# Designing an antibody Fv against a bacterial Phage-Barnase-EndoU-ColicinE5/D-RelE like nuclease 3 domain-containing protein

Target sequence: MHESVLSRNGVPIRLTDERWAHITEEHCELAGMRLEALETVSNPSRILAGGDGELLAVREISANKHLVVVYREFENDGFIITAFLTSKTKSLNGRTQLWPS

Starting Fv, with heavy (HC) and light (LC) chains each numbered sequentially: VH: QVQLKESGPGLVAPSQSLSITCTVSGLSLRNNALNWVRQPPGKGLEWLGMIWYNDETEYNSTLKSRLSISKDNSKSQIFLKMNSLQTIDDARYYCVRYRLATGALDYWGQGTLVTVSA VL: QAVVTQESALTTSPGETVTLTCRSSTGAITKSNNVNWVQEKPDHLFTGLIGATSRRLPGVPARFSGSLIGDKAALTITGAQTEDEAIYFCALAINKQWVFGGGTKLTVL

Folding the sequences together gives this model.
Amino acid sequence: MHESVLSRNGVPIRLTDERWAHITEEHCELAGMRLEALETVSNPSRILAGGDGELLAVREISANKHLVVVYREFENDGFIITAFLTSKTKSLNGRTQLWPS
Amino acid sequence: QVQLKESGPGLVAPSQSLSITCTVSGLSLRNNALNWVRQPPGKGLEWLGMIWYNDETEYNSTLKSRLSISKDNSKSQIFLKMNSLQTIDDARYYCVRYRLATGALDYWGQGTLVTVSA
Amino acid sequence: QAVVTQESALTTSPGETVTLTCRSSTGAITKSNNVNWVQEKPDHLFTGLIGATSRRLPGVPARFSGSLIGDKAALTITGAQTEDEAIYFCALAINKQWVFGGGTKLTVL
């Protein structure tokens, strides 16, 4: 079973129940935030380049707290790899900004 | 397999409007971003603007009052309209894909030459 | 208005390593500028080579690499070949717009 949202580029990005379970296993603070993760892919404040072709959708969800969703986008589909919360914007700001350009 | 093909009027009188069409094959406009870029004779490249899959647009700030970019997903076409042409607008006009996943202006059309003269 | 500057011409020989550079009037080039490198061959044949500063596009030979060196962006061709003779443009994302350099004519003799 999976859910999909359209990325900022209009590409369907899927998230399976199995993947979400693994994400929350590593990042327990995300429990109950599945919809926020999906919304971050579709409505980010910015999209940054990852180290190996993945994309980082970023959205500030509360003061000094950012939800980062790591996903891969191919021509016609994609999937969420992982997600995490961070307050450390310095490492994010050093990455290539892919949107807004 | 991906092809971007520009077509335009060739010759435009001063003060008239330019309309150029880019016909896209091998890509869907429903999930791709496209740009317009021009190259005046003997000069470098100048970005004009872009359109996202959902019709959001961005324009070169110095030209935006004269530019309009739109598309028709069912015809696989994007359109550039530029008003009030003068001889400074002589150029070859290119349609270019921006691929968000790679951050790249990767596919370029062959361009169409536009000359502004009486 | 940002001005992006490139060498106007460079000459190299087959097998040599050559580096083309790209500089911005607005300051040091960083990863936030999403540097692109684009190749122009006759007749007006443009092909993207590099996006996101260093990401080689599919089908681009491994001899092409993009990087930042000091305040500049660089395209390095390691082991240049005669078919690499072309004009190379850099492009930077600055203030939500793309700004192109003037292009470098690379001659391979």

Every structure and every reported effect here rests on computation rather than measurement.

## Round 1

Judge the variant with HC N54→D and LC K96→G: does predicted binding to the target drop?

Result: No, it climbs. HC N54, in CDR-H2, only grazes target R8, whereas the negatively charged D54 forms a salt bridge with it. In CDR-L3, LC G96 keeps the backbone-to-backbone hydrogen bond that K96 makes with target S101, a bond that needs no side chain.

The new charge pair is a plausible source of the gain, although neither swap is tested alone. Both enter the baseline, the best design so far.

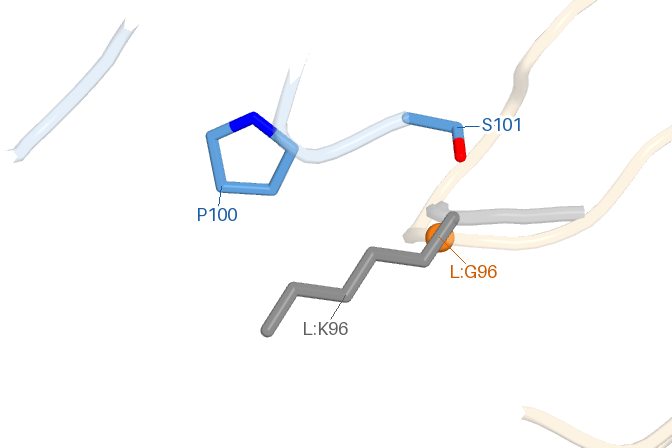
LC K96→G near target P100 and S101, with the old side chain in gray, the new one in orange and target residues in blue. Here and below, any dashes link polar atoms that lie close in one sampled model; some don't hold up in repeat predictions, and the text doesn't count them.

## Round 2

Should HC Y53→W be considered a variant that gains predicted binding?

Result: No, it loses binding in the model. HC Y53, in CDR-H2, lies against target R8, N9 and G10. W53 still rests on N9 and G10, reaches L6 and forms a hydrogen bond to the backbone of R8.

These contacts do not explain the loss, though the larger ring may fit this target loop less comfortably. The baseline keeps Y53.

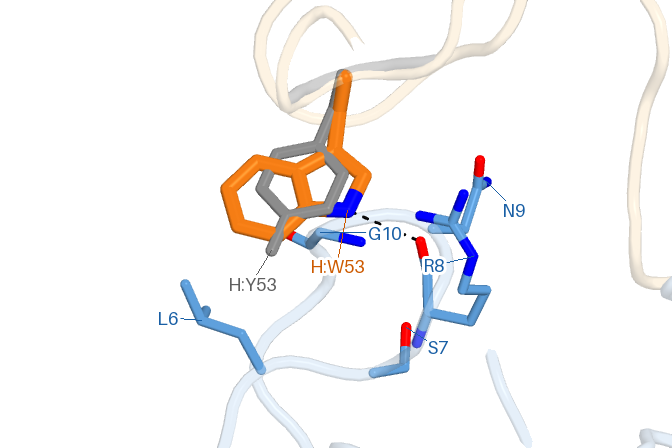
HC Y53→W beside target L6, S7, R8, N9 and G10.

## Round 3

In the model, does combining HC R97→S and HC Y98→F tighten or loosen the complex?

Result: It loosens the modelled complex greatly. In the baseline's CDR-H3, HC R97 forms a salt bridge with target E75, and HC Y98 makes a hydrogen bond to the backbone of target L98. Serine lacks the charge, and phenylalanine lacks the hydroxyl.

The variant cannot be placed reliably on the target, so its contacts are unknown. Either swap could be responsible, and neither is kept.

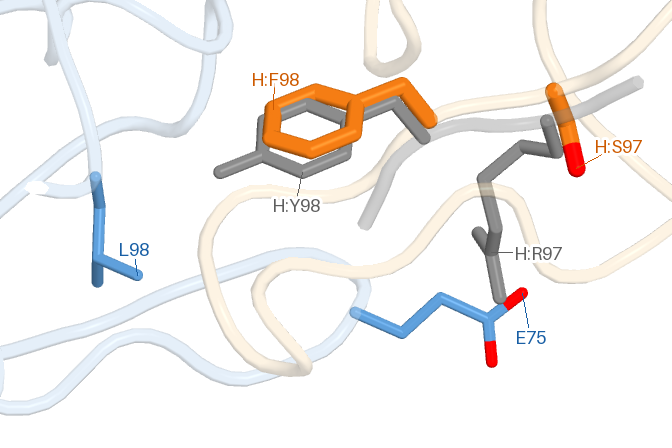
HC Y98→F and HC R97→S, shown with target E75 and L98.

## Round 4

Is the variant with HC T102→Q and LC I94→L predicted to be a weaker or stronger partner for the target?

Result: Stronger, it appears. HC position 102, in CDR-H3, has no consistent contact with the target as either threonine or glutamine. LC I94, in CDR-L3, has none either, and L94 merely brushes target S101.

So small a change in contacts does not account for the gain, which might come from how the loops settle. Both swaps join the baseline.

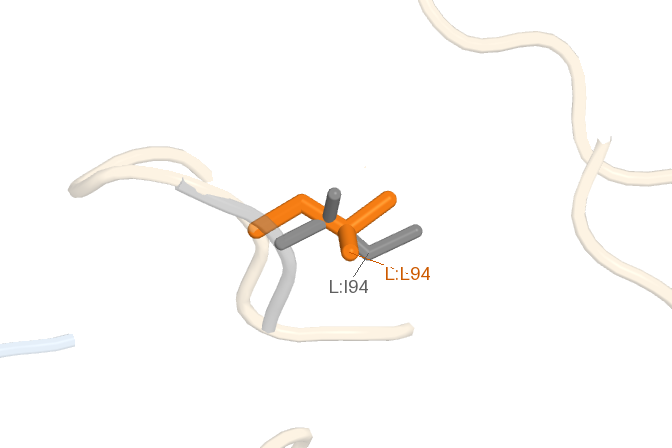
LC I94→L, with no target residue near enough to be drawn.

## Round 5

Is predicted binding enhanced by HC Y98→D together with LC W98→S?

Result: No, it is sharply diminished. HC Y98 supplies the hydrogen bond to the backbone of target L98, while LC W98, in CDR-L3, only skims target S101. No dependable arrangement of the complex emerges for the variant.

Aspartate is much shorter than tyrosine and cannot normally donate a side-chain hydrogen bond. Replacing tryptophan with serine might also remove support from the neighboring loops. The two effects cannot be separated, and the baseline stands.

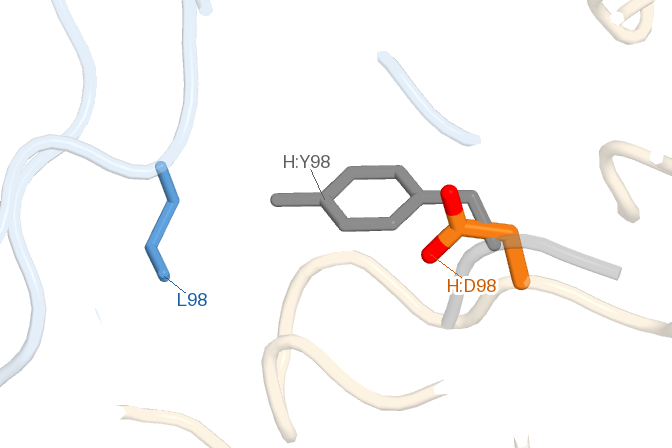
HC Y98→D, shown with target L98.

## Round 6

Judge the pairing of HC R30→S with LC K31→I: does computed binding drop?

Result: No, it holds about steady. HC position 30, in CDR-H1, makes only glancing contact with target N9 and G10 before and after the swap. In CDR-L1, LC K31 lightly touches the target stretch from G94 to Q97. I31 sits more firmly against G94, R95 and T96, and its backbone forms a hydrogen bond with T96.

The closer contact brings no net benefit, and neither positive charge seems essential. Neither swap is carried forward.

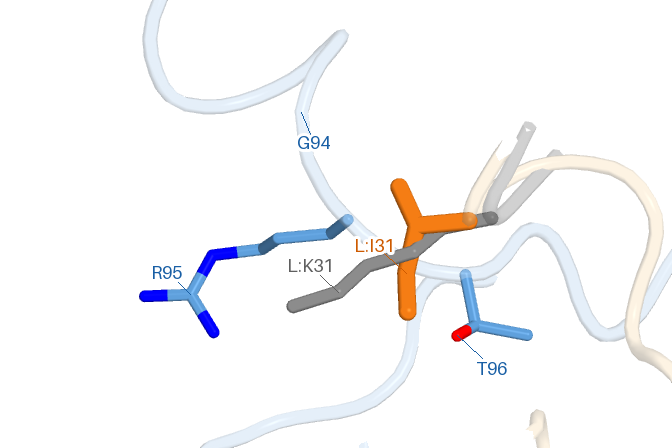
LC K31→I beside target G94, R95 and T96.

## Round 7

Does HC L100→V count as a gain-of-binding swap in the prediction?

Result: No, it is predicted to lose binding. HC L100, in CDR-H3, nestles against a hydrophobic patch formed by target I47, L55 and L98. The shorter V100 keeps I47 but loses the other two, instead touching target N9 and bonding to it through its own backbone.

Nearby contacts shift too. HC R99 trades its salt bridge with target E75 for one with E73 and bonds to the backbone of F74, while a backbone hydrogen bond to target N9 passes from HC N31 to HC N32. The likely lesson is that these polar contacts do not make up for leucine's reach across the patch. L100 stays.

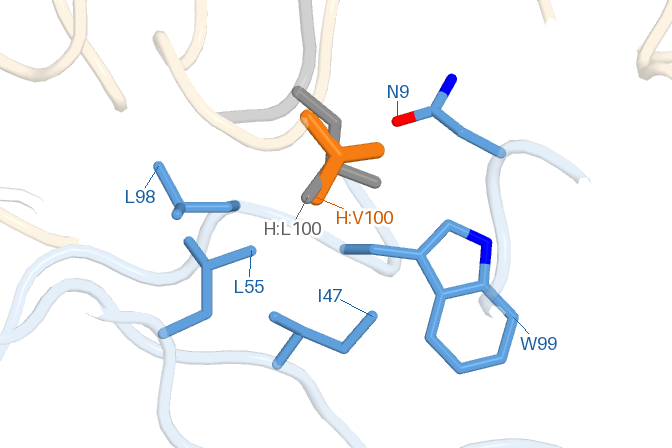
HC L100→V among target N9, I47, L55, L98 and W99.

## Round 8

Does LC S54→T tighten or loosen the modelled complex?

Result: It tightens the complex in the model. This CDR-L2 position makes no lasting contact with the target in either form, so the contacts offer no explanation.

Threonine keeps the hydroxyl and adds a methyl group, which might steady the loop. Because the swap is made alone, the gain can be assigned to it, and T54 enters the baseline.

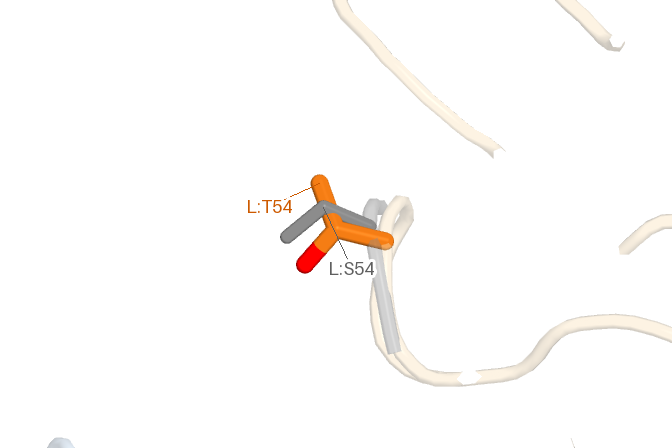
LC S54→T, with no target residue within drawing range.

## Round 9

Do HC L27→M and HC E56→H make the Fv a weaker or stronger predicted partner?

Result: Weaker, it appears. HC position 27, in CDR-H1, has no regular contact with the target before or after. HC E56, in CDR-H2, forms a salt bridge with target R8, which H56 only grazes.

Histidine cannot supply a negative charge, so the lost pairing is the likelier cause, though an indirect effect of M27 remains possible. The baseline is unchanged.

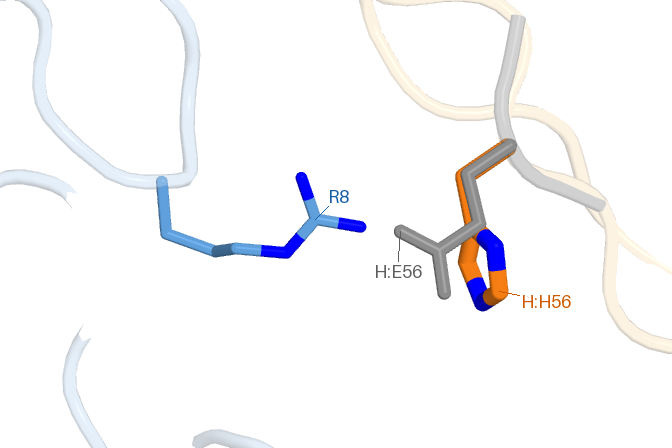
HC E56→H next to target R8.

## Round 10

Is modelled binding enhanced by LC G96→S combined with LC W98→R?

Result: No, it is greatly diminished. Locally, little changes: LC S96 keeps the backbone bond to target S101, and LC R98 brushes S101 just as W98 does.

Farther away, LC K31 and LC S32 lose their backbone-to-backbone hydrogen bonds with target T96 and Q97. New packing of HC L100 against target L98, and of LC A52 against target T96, evidently does not compensate. A charged residue in place of the tryptophan may shift how the light chain sits, but S96 could contribute too. Both swaps are dropped.

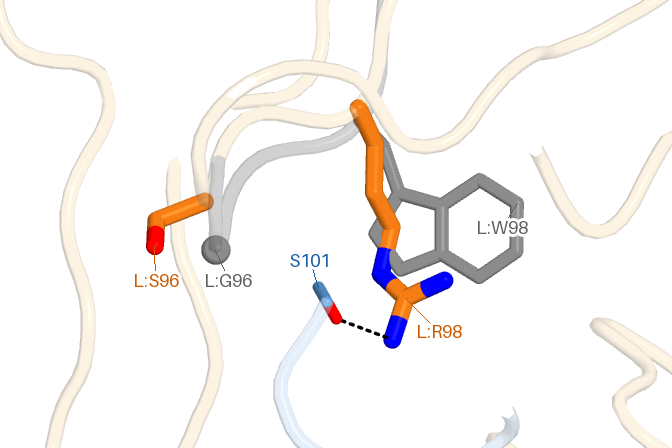
LC G96→S and LC W98→R, shown with target S101.

## Round 11

Judge HC R97→K together with HC Y98→D: does predicted binding fall?

Result: Yes, it falls steeply. The baseline uses HC R97 for a salt bridge to target E75 and HC Y98 for a hydrogen bond to the backbone of target L98. The variant has no trustworthy placement, so its contacts cannot be read.

Lysine preserves the positive charge, yet the outcome resembles rounds 3 and 5. The shared feature is the loss of HC Y98, which suggests that this tyrosine matters. The baseline keeps both original residues.

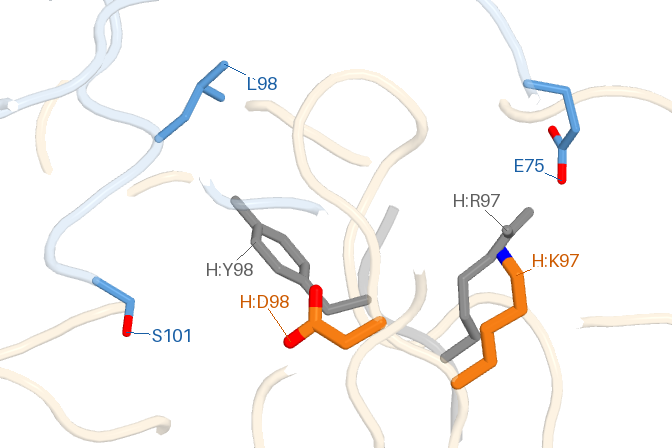
HC Y98→D and HC R97→K, shown with target E75, L98 and S101.

## Round 12

Should the combination of HC N31→L and HC Y53→N be considered a gain in computed binding?

Result: No, the predicted effect is roughly neutral. HC N31, in CDR-H1, rests on target G10 and V11 and forms hydrogen bonds with N9, N76 and the backbone of E75. L31 keeps the packing but none of those bonds.

Meanwhile, HC N53 replaces the tyrosine's broad contact with hydrogen bonds to target R8 and the backbone of N9, and still lies against N9. HC L100 gains contact with target N9, L98 and W99. Gains and losses may cancel, and the baseline stays as it is.

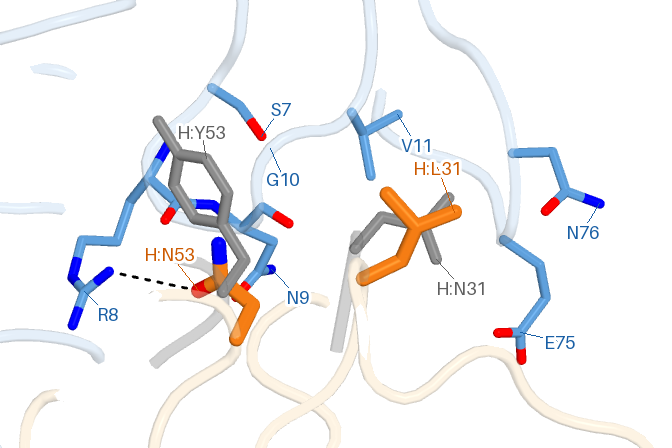
HC N31→L and HC Y53→N near target S7 to V11, E75 and N76.

## Round 13

In the model, do HC N31→T and HC Y98→Q tighten or loosen the complex?

Result: They loosen the modelled complex severely. HC N31 links the target's N9 region with E75 and N76, and HC Y98 bonds to the backbone of target L98. With both replaced, the Fv's position on the target is too uncertain to describe.

Round 12 shows that N31 can be replaced in at least one setting, so suspicion falls again on Y98. Glutamine can donate a hydrogen bond but lacks tyrosine's ring and reach. T31 may still share the blame, and neither swap is kept.

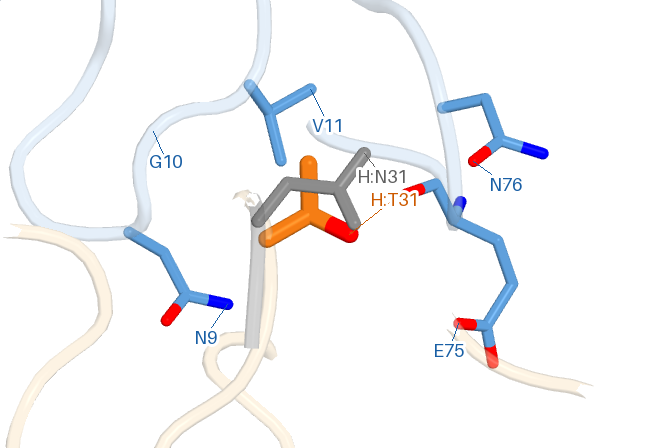
HC N31→T, with the variant overlaid on the earlier design's pose, near target N9, G10, V11, E75 and N76.

## Round 14

Is the variant with HC E56→D and LC R55→H a weaker or stronger partner in the prediction?

Result: Much weaker, it appears. HC D56 preserves the salt bridge to target R8. In CDR-L2, however, LC R55 forms a hydrogen bond to the backbone of target G50, and the shorter H55 makes no stable contact.

As in round 10, LC K31 and LC S32 lose their hydrogen bonds to target T96 and Q97, while LC A52 takes up contact with T96. Losing the arginine may let the light chain slip, although this pairing cannot rule out D56. The baseline remains.

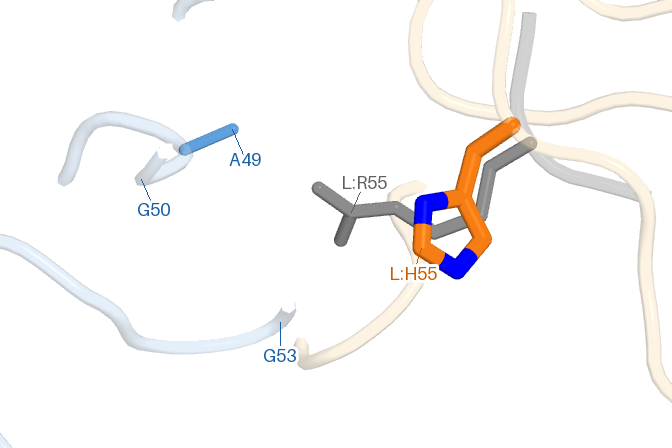
LC R55→H near target A49, G50 and G53.

## Round 15

Is predicted binding enhanced by HC R97→H?

Result: No, it is essentially unaltered. HC H97 gives up the salt bridge to target E75 and has no consistent target contact. HC R99 stops packing against E75, and HC L100 shifts from target I47 and L55 to L98.

The R97 salt bridge therefore seems dispensable, which points further toward HC Y98 in rounds 3 and 11. The swap is not adopted.

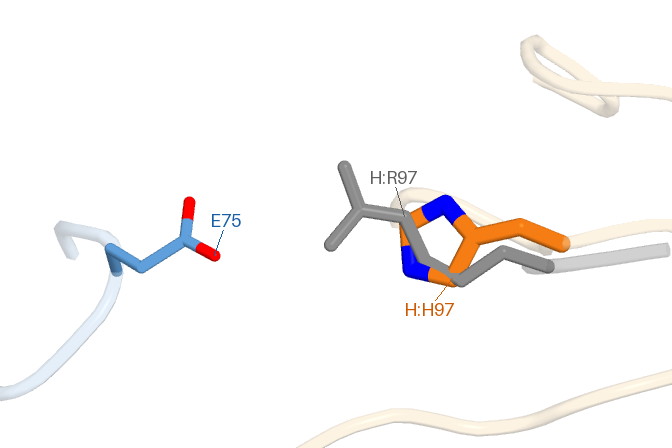
HC R97→H, shown with target E75.

## The best design

The baseline from round 8 is the best overall, carrying HC N54→D, HC T102→Q, LC S54→T, LC I94→L and LC K96→G. It is predicted to bind far better than the starting Fv, and its interface is modelled with confidence.

Final sequence: VH: QVQLKESGPGLVAPSQSLSITCTVSGLSLRNNALNWVRQPPGKGLEWLGMIWYDDETEYNSTLKSRLSISKDNSKSQIFLKMNSLQTIDDARYYCVRYRLAQGALDYWGQGTLVTVSA VL: QAVVTQESALTTSPGETVTLTCRSSTGAITKSNNVNWVQEKPDHLFTGLIGATTRRLPGVPARFSGSLIGDKAALTITGAQTEDEAIYFCALALNGQWVFGGGTKLTVL

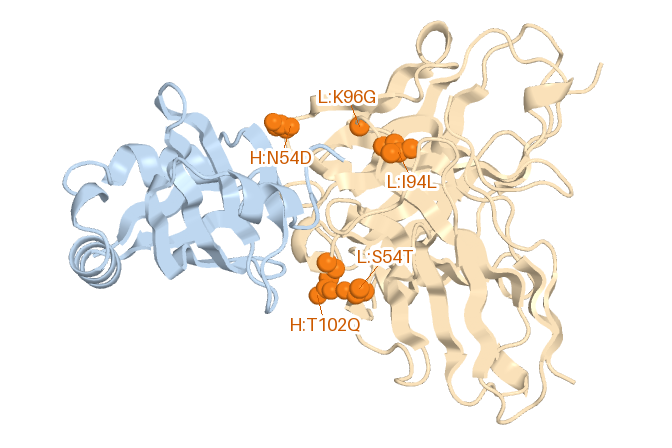
The whole final complex, with the target in pale blue, the Fv in pale orange and side chains that differ from the start as orange spheres.

## What this target wants from a binder

The predictions favor acidic side chains at HC 54 and 56 around target R8, flanked by HC W52 and Y53. They favor leucine over valine at HC 100, facing the hydrophobic patch of target I47, L55 and L98. They also favor tyrosine at HC 98: every variant lacking it fares far worse, although it is never swapped alone. HC R99 pairs with target E73 and E75, while the salt bridge from HC R97 and the hydrogen bonds from HC N31 appear negotiable.

On the light chain, the predictions favor keeping R55 within reach of target G50 and preserving the backbone bonds from K31 and S32 to target T96 and Q97. Glycine suffices at LC 96 for the bond to target S101. LC T54, and the pair LC L94 and HC Q102, help with little or no direct contact.

The predictions argue against tryptophan at HC 53 and, less certainly, against removing the charge at HC 56 or replacing LC R55 or LC W98. A new contact does not in itself mean better predicted binding.